The target was an archaeal Raf kinase inhibitor-like protein of the YbhB/YbcL family. Its binding site lay mostly in loops, with a few residues contributed by strands.

Target sequence: MKLKSKDFEDNSNIPSEFTCDGRDVSPQLSWEDVPAETKSFALSVTDPDAPMGTWIHWLVHDIPKDIRTVEQGGLPEGAKQVENDFRMKEYGGPCPPSGTHRYIFTVYALDVEHLEGVNKRNFFDKVREHTLDKAVLKGLYKRK

Starting design, an 87-residue helical minibinder: QSSDFAELLRDIVSEIMEFLRQIGENPEMQDETAEFMAEQFRRMLTRLRRKLAAAHDSAGSKELSAEIDALREMLEKLRARLRRRSH

The predicted pose of the binder on its target:
Amino acid sequence: MKLKSKDFEDNSNIPSEFTCDGRDVSPQLSWEDVPAETKSFALSVTDPDAPMGTWIHWLVHDIPKDIRTVEQGGLPEGAKQVENDFRMKEYGGPCPPSGTHRYIFTVYALDVEHLEGVNKRNFFDKVREHTLDKAVLKGLYKRK
Amino acid sequence: QSSDFAELLRDIVSEIMEFLRQIGENPEMQDETAEFMAEQFRRMLTRLRRKLAAAHDSAGSKELSAEIDALREMLEKLRARLRRRSH
Repeated sequence: MKLKSKDFEDNSNIPSEFTCDGRDVSPQLSWEDVPAETKSFALSVTDPDAPMGTWIHWLVHDIPKDIRTVEQGGLPEGAKQVENDFRMKEYGGPCPPSGTHRYIFTVYALDVEHLEGVNKRNFFDKVREHTLDKAVLKGLYKRK
Repeated sequence: QSSDFAELLRDIVSEIMEFLRQIGENPEMQDETAEFMAEQFRRMLTRLRRKLAAAHDSAGSKELSAEIDALREMLEKLRARLRRRSH
């Protein structure tokens, strides 16, 4: 699998529009080279450089198997969001207190159509149990 | 509903109070970590404020909005102090 965005390149700066310094909306995402057995997708956004340990910015599952694109600020029909470290289900953008942080966008191709009983604490375990393949897109952000 | 927003606000306040307790009792907590958390709590309150405004709610909404605004201001003052100390 490959994960891309039309809004930023891998290992490149995330535009401020998708961060706390702008409109704080999710960037466009698209993926390709999907396993034939795929029945759904999950999506995560994390900051591994947060001073308290990994900070969860966005968790999504039950993305239908025919979907290959998520639009800016959008969510595919049928997809479900999970509460993140902001205590909300929506995407929260980059907002590092200092320095440049990495923001890891990951798409997971899953062998099940739906995940049940998903919360922030079990998301990665449940997703890993069903992952056929995954792809990573890394964004960078530094506040001025 | 305003009762749902009040419950969410109470949950956020509970975490803020625990965070403030940790700052006071834990000399190991770095100013950068405390600054990060103060900003994230402020963002949580900002999002709640927006949802409350969009819900077209009653007089209870005005009291919740005032409480949210006071907490956001307190957290901004705390964040500013922590930033000055770390520089």

The site combined nonpolar target residues, including Pro51, Met52, Trp55, Phe86, Met88 and Pro97, with the charged Asp24, Arg87, Glu90 and Arg143. The starting binder met them mainly through helix 2. All structures and outcomes here were computed, and none was measured. Each mutant was built from the running best and compared with it, and substitutions were carried forward only when predicted binding improved.

## Mutant 1: p.Thr33Ser

With p.Thr33Ser in binder helix 2, predicted binding was essentially unchanged. Serine rested against the target's Met52 as threonine had, suggesting that the extra methyl group added little.

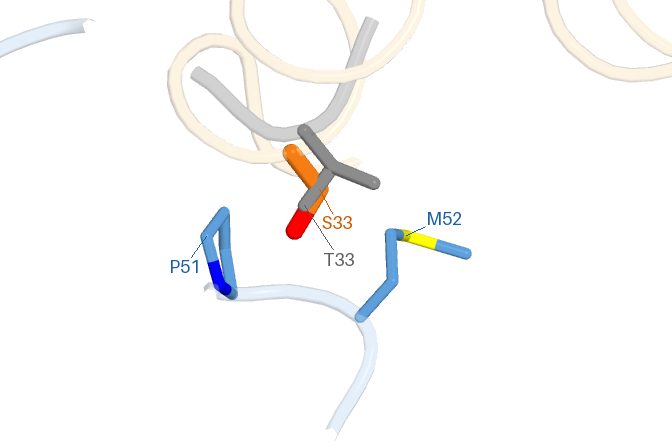
Binder substitution p.Thr33Ser, with the old side chain in gray, the new one in orange, and target Pro51 and Met52 in blue. Dashes in these pictures mark polar contacts in a single prediction; the text counts only contacts that most of the models share.

## Mutant 2: p.Glu32Val

The helix 2 substitution p.Glu32Val made no appreciable difference in silico. Glutamate had leaned on target Pro51 and hydrogen-bonded to Ser98, whereas valine only grazed Pro51. The hydrogen bond therefore appeared dispensable.

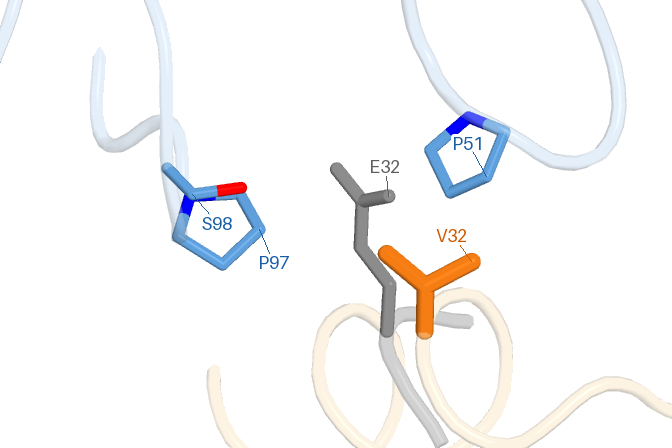
Binder substitution p.Glu32Val with target Pro51, Pro97 and Ser98.

## Mutant 3: p.Arg47Glu

Reversing a charge in helix 2 with p.Arg47Glu gave a comparable predicted binder. Arginine had formed a salt bridge with target Asp24, hydrogen-bonded to the Tyr91 backbone and touched Met88. Glutamate kept only the Met88 contact, and the contacts did not explain why these losses were tolerated.

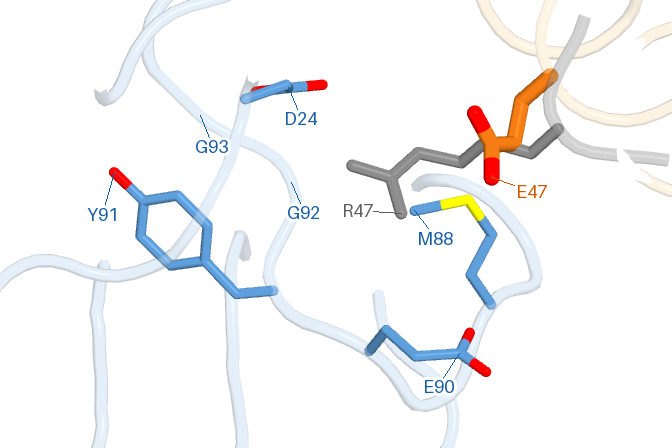
Binder substitution p.Arg47Glu with target Asp24, Met88, Glu90 and Tyr91.

## Mutant 4: p.Glu15Asp

The mutant carrying p.Glu15Asp in helix 1 was predicted to bind more tightly and became the running best. Both acids lay against target Arg87 and formed a salt bridge with it, but now the binder's Asp11 also reached that arginine. The shorter side chain may have let Arg87 settle closer to the helix while preserving the charge pair.

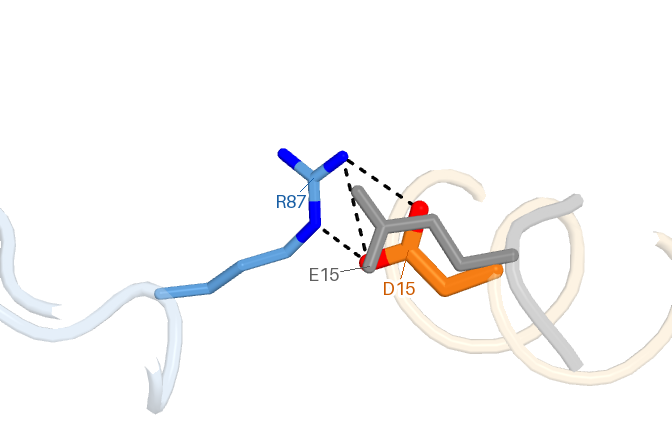
Binder substitution p.Glu15Asp with target Arg87.

## Mutant 5: p.Asp11Tyr and p.Phe36Leu

Together, p.Asp11Tyr in helix 1 and p.Phe36Leu in helix 2 were predicted to impair binding severely. Binder Asp11 had touched target Arg87, while binder Phe36 had nestled among the target's Ala50, Pro51, Met52, Trp55 and Pro97. The mutant could not be placed reliably, so its contacts were unknown. Losing the aromatic ring at position 36 was a plausible cause, though this pair could not separate it from the added tyrosine.

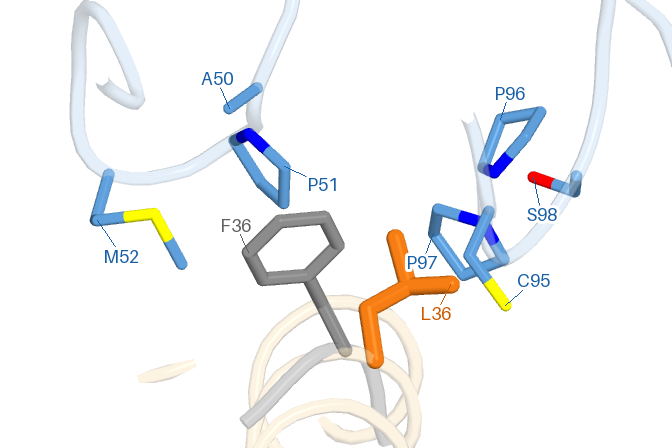
Binder substitution p.Phe36Leu, with the mutant overlaid on the earlier design's pose beside target Ala50, Pro51, Met52 and Pro97.

## Mutant 6: p.Phe36Val

On its own, p.Phe36Val produced a far poorer predicted binder. Phenylalanine had occupied the nonpolar patch around target Trp55, and with valine no dependable arrangement emerged. Changing this position was thus enough for a large loss, probably because a short, branched side chain could not cover the surface reached by a broad ring.

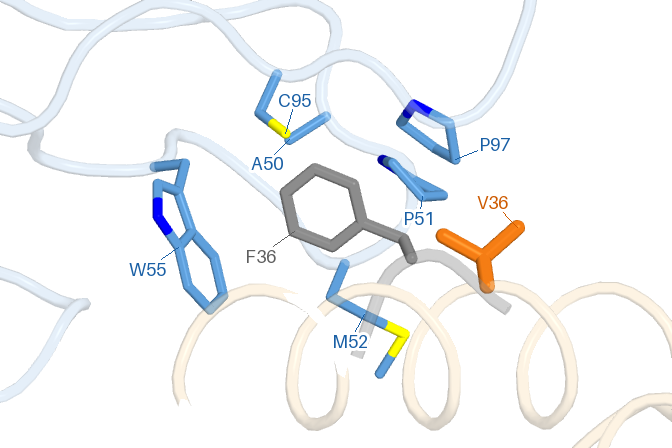
Binder substitution p.Phe36Val with target Pro51, Met52, Trp55 and Pro97.

## Mutant 7: p.Phe36Gly and p.Arg43Ala

The helix 2 pair p.Phe36Gly and p.Arg43Ala underperformed by a wide margin in silico. Glycine removed the ring, and alanine removed a side chain that had paired with target Asp24, hydrogen-bonded to the Gly93 backbone and lain against Cys20, Phe86 and Cys95. The resulting complex was too uncertain to interpret. Since replacing binder Phe36 alone had already been so costly, the share due to Arg43 remained unknown.

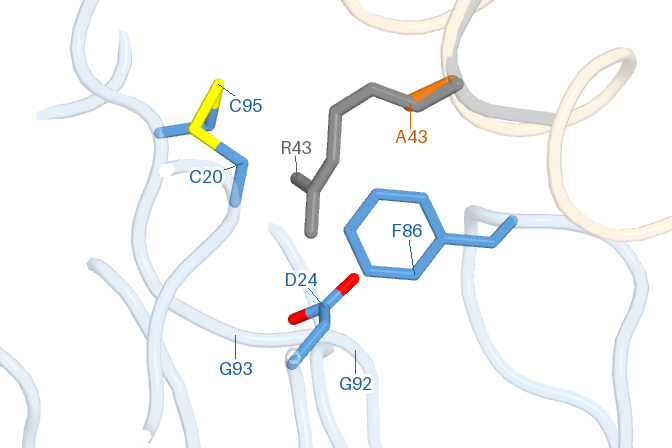
Binder substitution p.Arg43Ala, with the mutant overlaid on the earlier design's pose beside target Cys20, Asp24, Phe86, Gly93 and Cys95.

## Mutant 8: p.Arg47Lys

Predicted binding was improved by p.Arg47Lys, which joined Asp15 in the running best. Just before this change, arginine had formed salt bridges with target Asp24 and Glu90 and touched Met88. Lysine kept those interactions and also lay against Glu90, although this model lacked the hydrogen bond to the Tyr91 backbone. Elsewhere, binder Phe36 gained contact with target His101. Because glutamate had been tolerated here, the gain more likely reflected lysine's fit than charge alone.

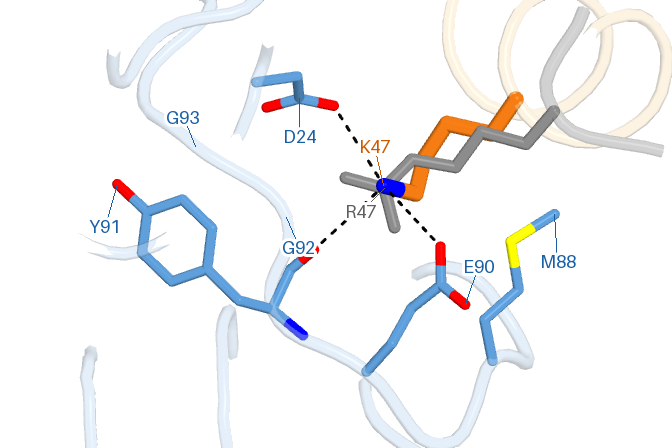
Binder substitution p.Arg47Lys with target Asp24, Met88, Glu90 and Tyr91.

## Mutant 9: p.Glu39Met and p.Gln40Val

With p.Glu39Met and p.Gln40Val in helix 2, the design was predicted to bind more weakly. Methionine kept glutamate's contact with target Cys95 but lost Pro97 and the salt bridge to Arg143. Valine retained target Trp55 and added Phe86, but could not make glutamine's hydrogen bond to the Cys95 backbone. Binder Asp15, Thr33 and Glu35 also lost packing against target Arg87, Pro51 and Pro97, respectively. Nonpolar side chains apparently did not compensate for the polar links, though neither substitution was tested alone.

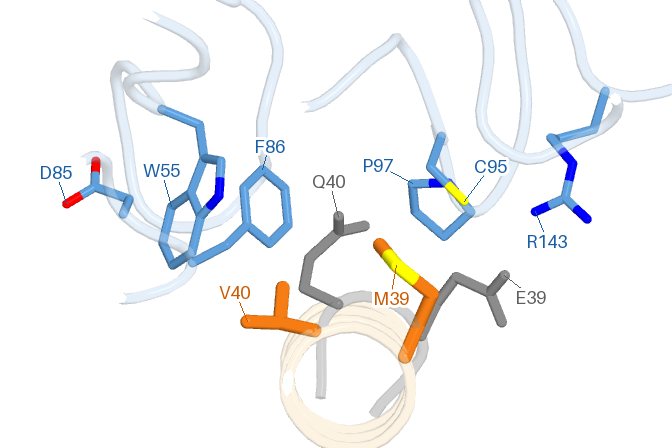
Binder substitutions p.Glu39Met and p.Gln40Val with target Trp55, Phe86, Cys95, Pro97 and Arg143.

## Mutant 10: p.Thr33Gly

Removing a helix 2 side chain with p.Thr33Gly left predicted binding about the same. Threonine had by now rested on target Pro51 as well as Met52, and glycine scarcely reached either. As with serine, the result suggested that this side chain contributed little.

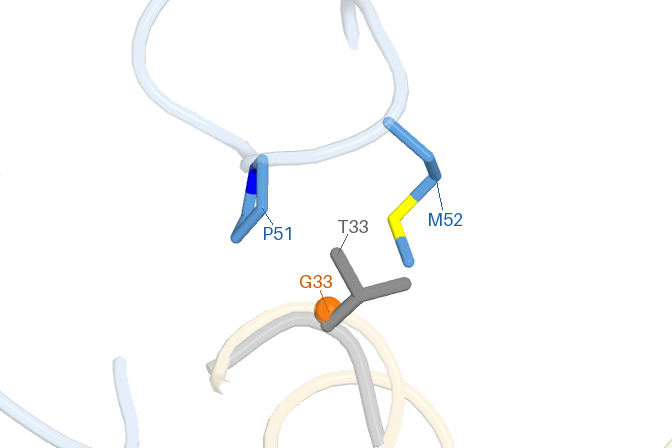
Binder substitution p.Thr33Gly with target Pro51 and Met52.

## Mutant 11: p.Arg79Tyr

In helix 3, p.Arg79Tyr roughly matched the running best in silico. Arginine had made no lasting target contact, while tyrosine brushed target Pro97, and binder Leu8 gained contact with target Arg87. These additions were evidently too minor to shift the prediction.

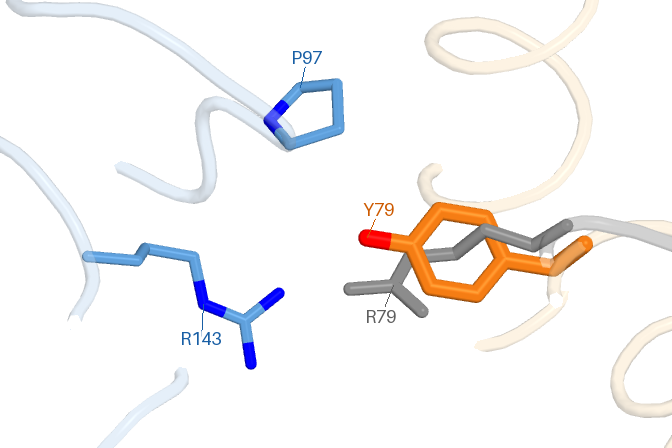
Binder substitution p.Arg79Tyr with target Pro97 and Arg143.

## Mutant 12: p.Phe36Arg

Predicted binding was greatly reduced by p.Phe36Arg. The ring had sat among target Ala50, Pro51, Met52, Trp55, Pro97 and His101, and the arginine mutant found no trustworthy placement. A long side chain was therefore not enough. Burying a charge in this largely nonpolar patch would be costly, and arginine, like valine, presumably failed to reproduce the ring's fit.

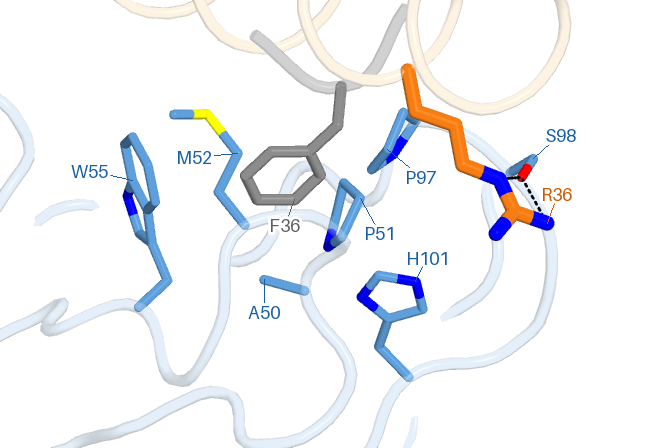
Binder substitution p.Phe36Arg with target Pro51, Met52, Trp55, Pro97 and His101.

## Mutant 13: p.Glu76Arg

The helix 3 charge reversal p.Glu76Arg was predicted to have little effect on binding. Neither side chain consistently reached the target, so there was no clear partner to attract or repel.

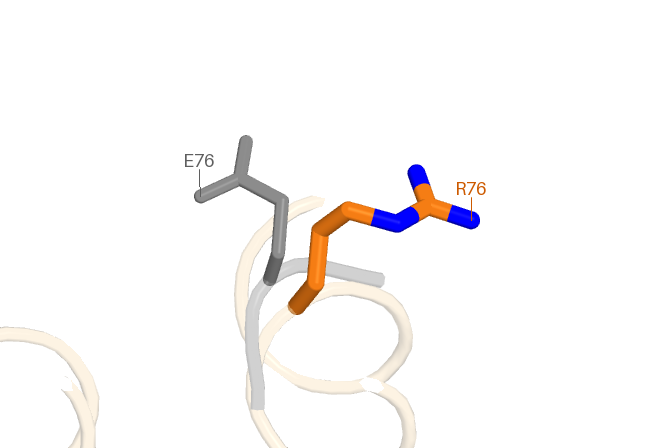
Binder substitution p.Glu76Arg, with no target residue near enough to draw.

## Mutant 14: p.Asp11Leu and p.Ile12Val

The helix 1 pair p.Asp11Leu and p.Ile12Val outperformed the running best in silico, and both were carried forward. Leucine lay against target Arg87 as aspartate had, while valine lost isoleucine's faint contact with it. Binder Leu8 now met target Arg87, and binder Leu48 met target Met88. In exchange, binder Thr33 and Met44 lost contact with target Pro51 and Trp55, respectively.

Arginine has a hydrocarbon stem beneath its charged tip, so leucine may have suited the stem while binder Asp15 paired with the tip. Valine could also have altered how the helices settled, and the gain could be assigned only to the pair.

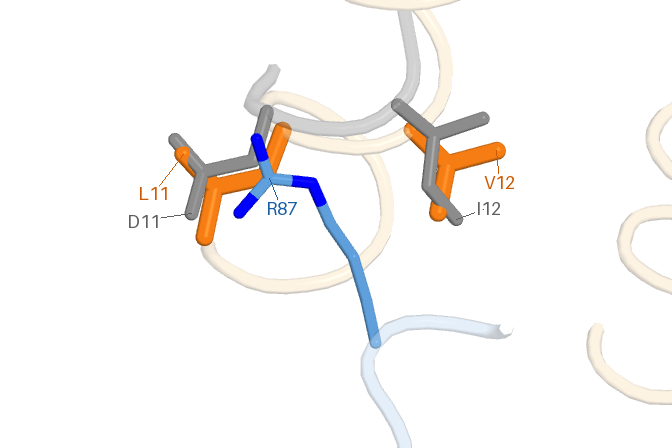
Binder substitutions p.Asp11Leu and p.Ile12Val with target Arg87.

## Mutant 15: p.Leu48Ile

The helix 2 substitution p.Leu48Ile yielded a similar predicted binder. Isoleucine only skimmed target Met88, where leucine had made fuller contact, but binder Arg42 no longer sat close to the like-charged target Arg143. Looser packing and reduced repulsion may have offset each other.

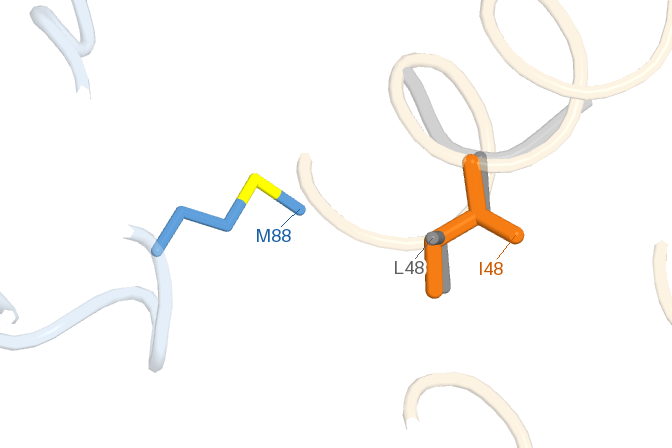
Binder substitution p.Leu48Ile with target Met88.

## Mutant 16: p.Gly24Gln

Predicted binding held steady with p.Gly24Gln in helix 1. Neither residue had a persistent target contact. Glutamine generally favors a helix more than glycine does, but no benefit was apparent here.

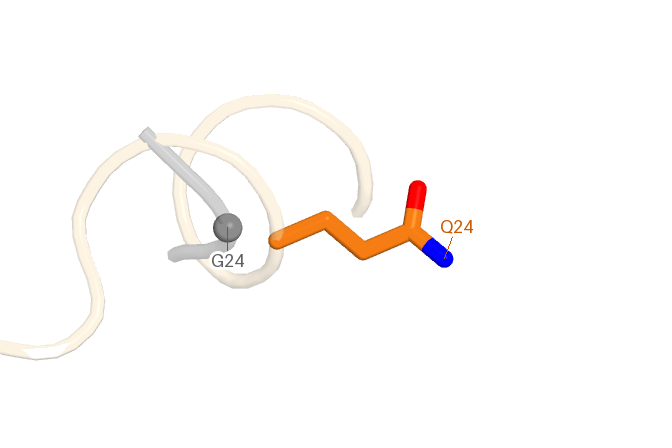
Binder substitution p.Gly24Gln, with no target residue near enough to draw.

## Mutant 17: p.Thr33Ala

The p.Thr33Ala mutant performed about as well as the running best in silico. Threonine had touched target Met52, and alanine touched Pro51 instead. Along with serine and glycine, this marked a helix 2 position that accepted various small residues.

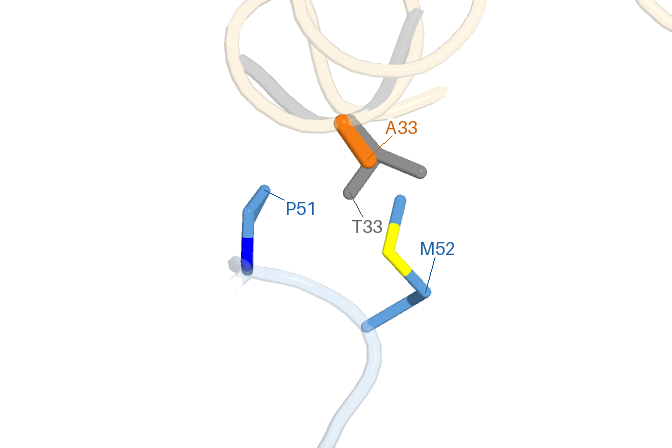
Binder substitution p.Thr33Ala with target Pro51 and Met52.

## Mutant 18: p.Ser3Pro and p.Met74Glu

Combining p.Ser3Pro in helix 1 with p.Met74Glu in helix 3 left predicted binding much as it was. Neither position engaged the target steadily before or after. Proline can disrupt a helix, but was probably tolerated because it lay so near the start of the chain.

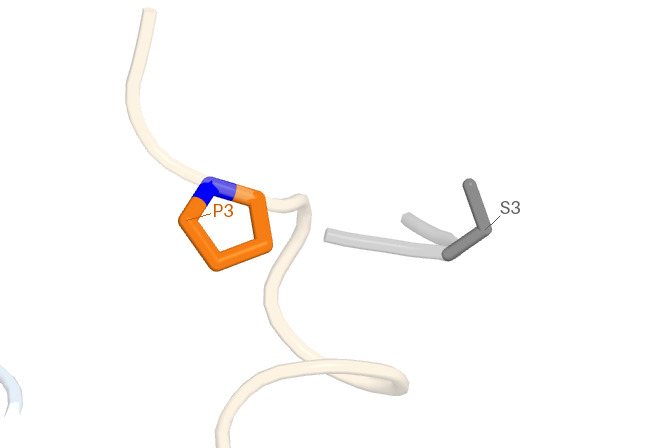
Binder substitution p.Ser3Pro, with the old binder overlaid on the new pose and no target residue near enough to draw.

## Mutant 19: p.Arg10Ser and p.Met74Glu

Pairing p.Arg10Ser in helix 1 with p.Met74Glu in helix 3 was effectively neutral in silico. Old and new residues alike lacked stable target contacts. Binder Arg42 no longer lay close to target Arg143, but as in mutant 15, separating these charges brought no net predicted gain.

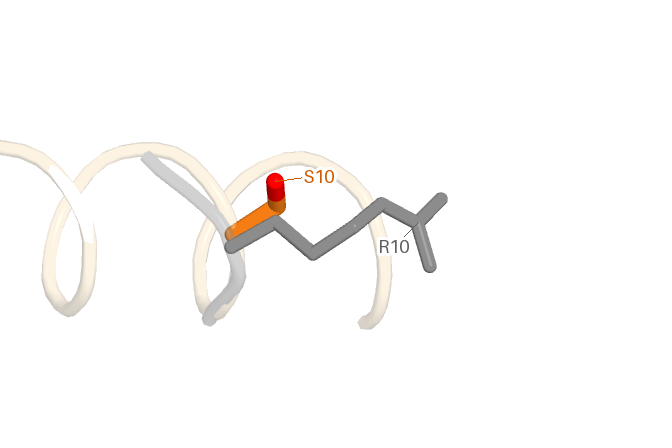
Binder substitution p.Arg10Ser, with no target residue near enough to draw.

## The final design and the target's preferences

The overall best was mutant 14, which carried p.Asp11Leu, p.Ile12Val, p.Glu15Asp and p.Arg47Lys. It was a far better predicted binder than the starting design, and its interface was modelled with confidence.

Final sequence: QSSDFAELLRLVVSDIMEFLRQIGENPEMQDETAEFMAEQFRRMLTKLRRKLAAAHDSAGSKELSAEIDALREMLEKLRARLRRRSH

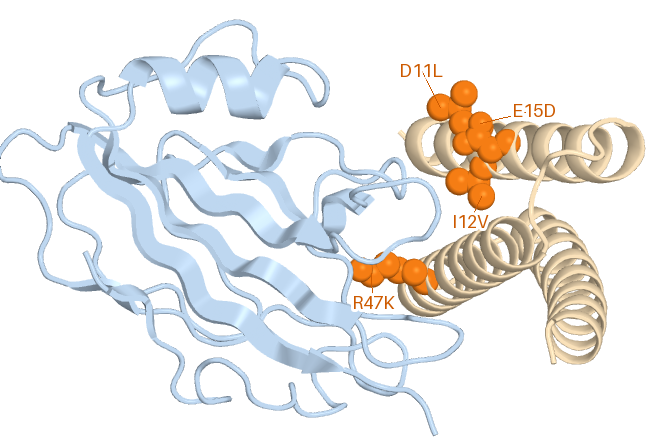
The whole final complex, with the target in pale blue, the binder in pale orange and side chains that differ from the start as orange spheres.

The predictions favored an interface carried by binder helix 2, with phenylalanine at position 36 filling the nonpolar patch around target Trp55 and Pro97. Nearby, they favored keeping the binder's polar Glu39 and Gln40 together, facing target Arg143 and the Cys95 backbone. Binder Arg43 paired with target Asp24 and seemed prudent to retain, although it was never changed alone. At binder position 47, lysine was preferred to arginine beside target Asp24 and Glu90.

On helix 1, the predictions favored surrounding target Arg87 with a short acid at position 15 and nonpolar side chains, with Leu11 supported only in combination with Val12. Small residues at binder position 33, the substitutions at 32 and 48, and those away from the interface offered no predicted benefit. The changes to avoid, according to the predictions, were making positions 39 and 40 both nonpolar and, above all, replacing Phe36 with a small or charged side chain.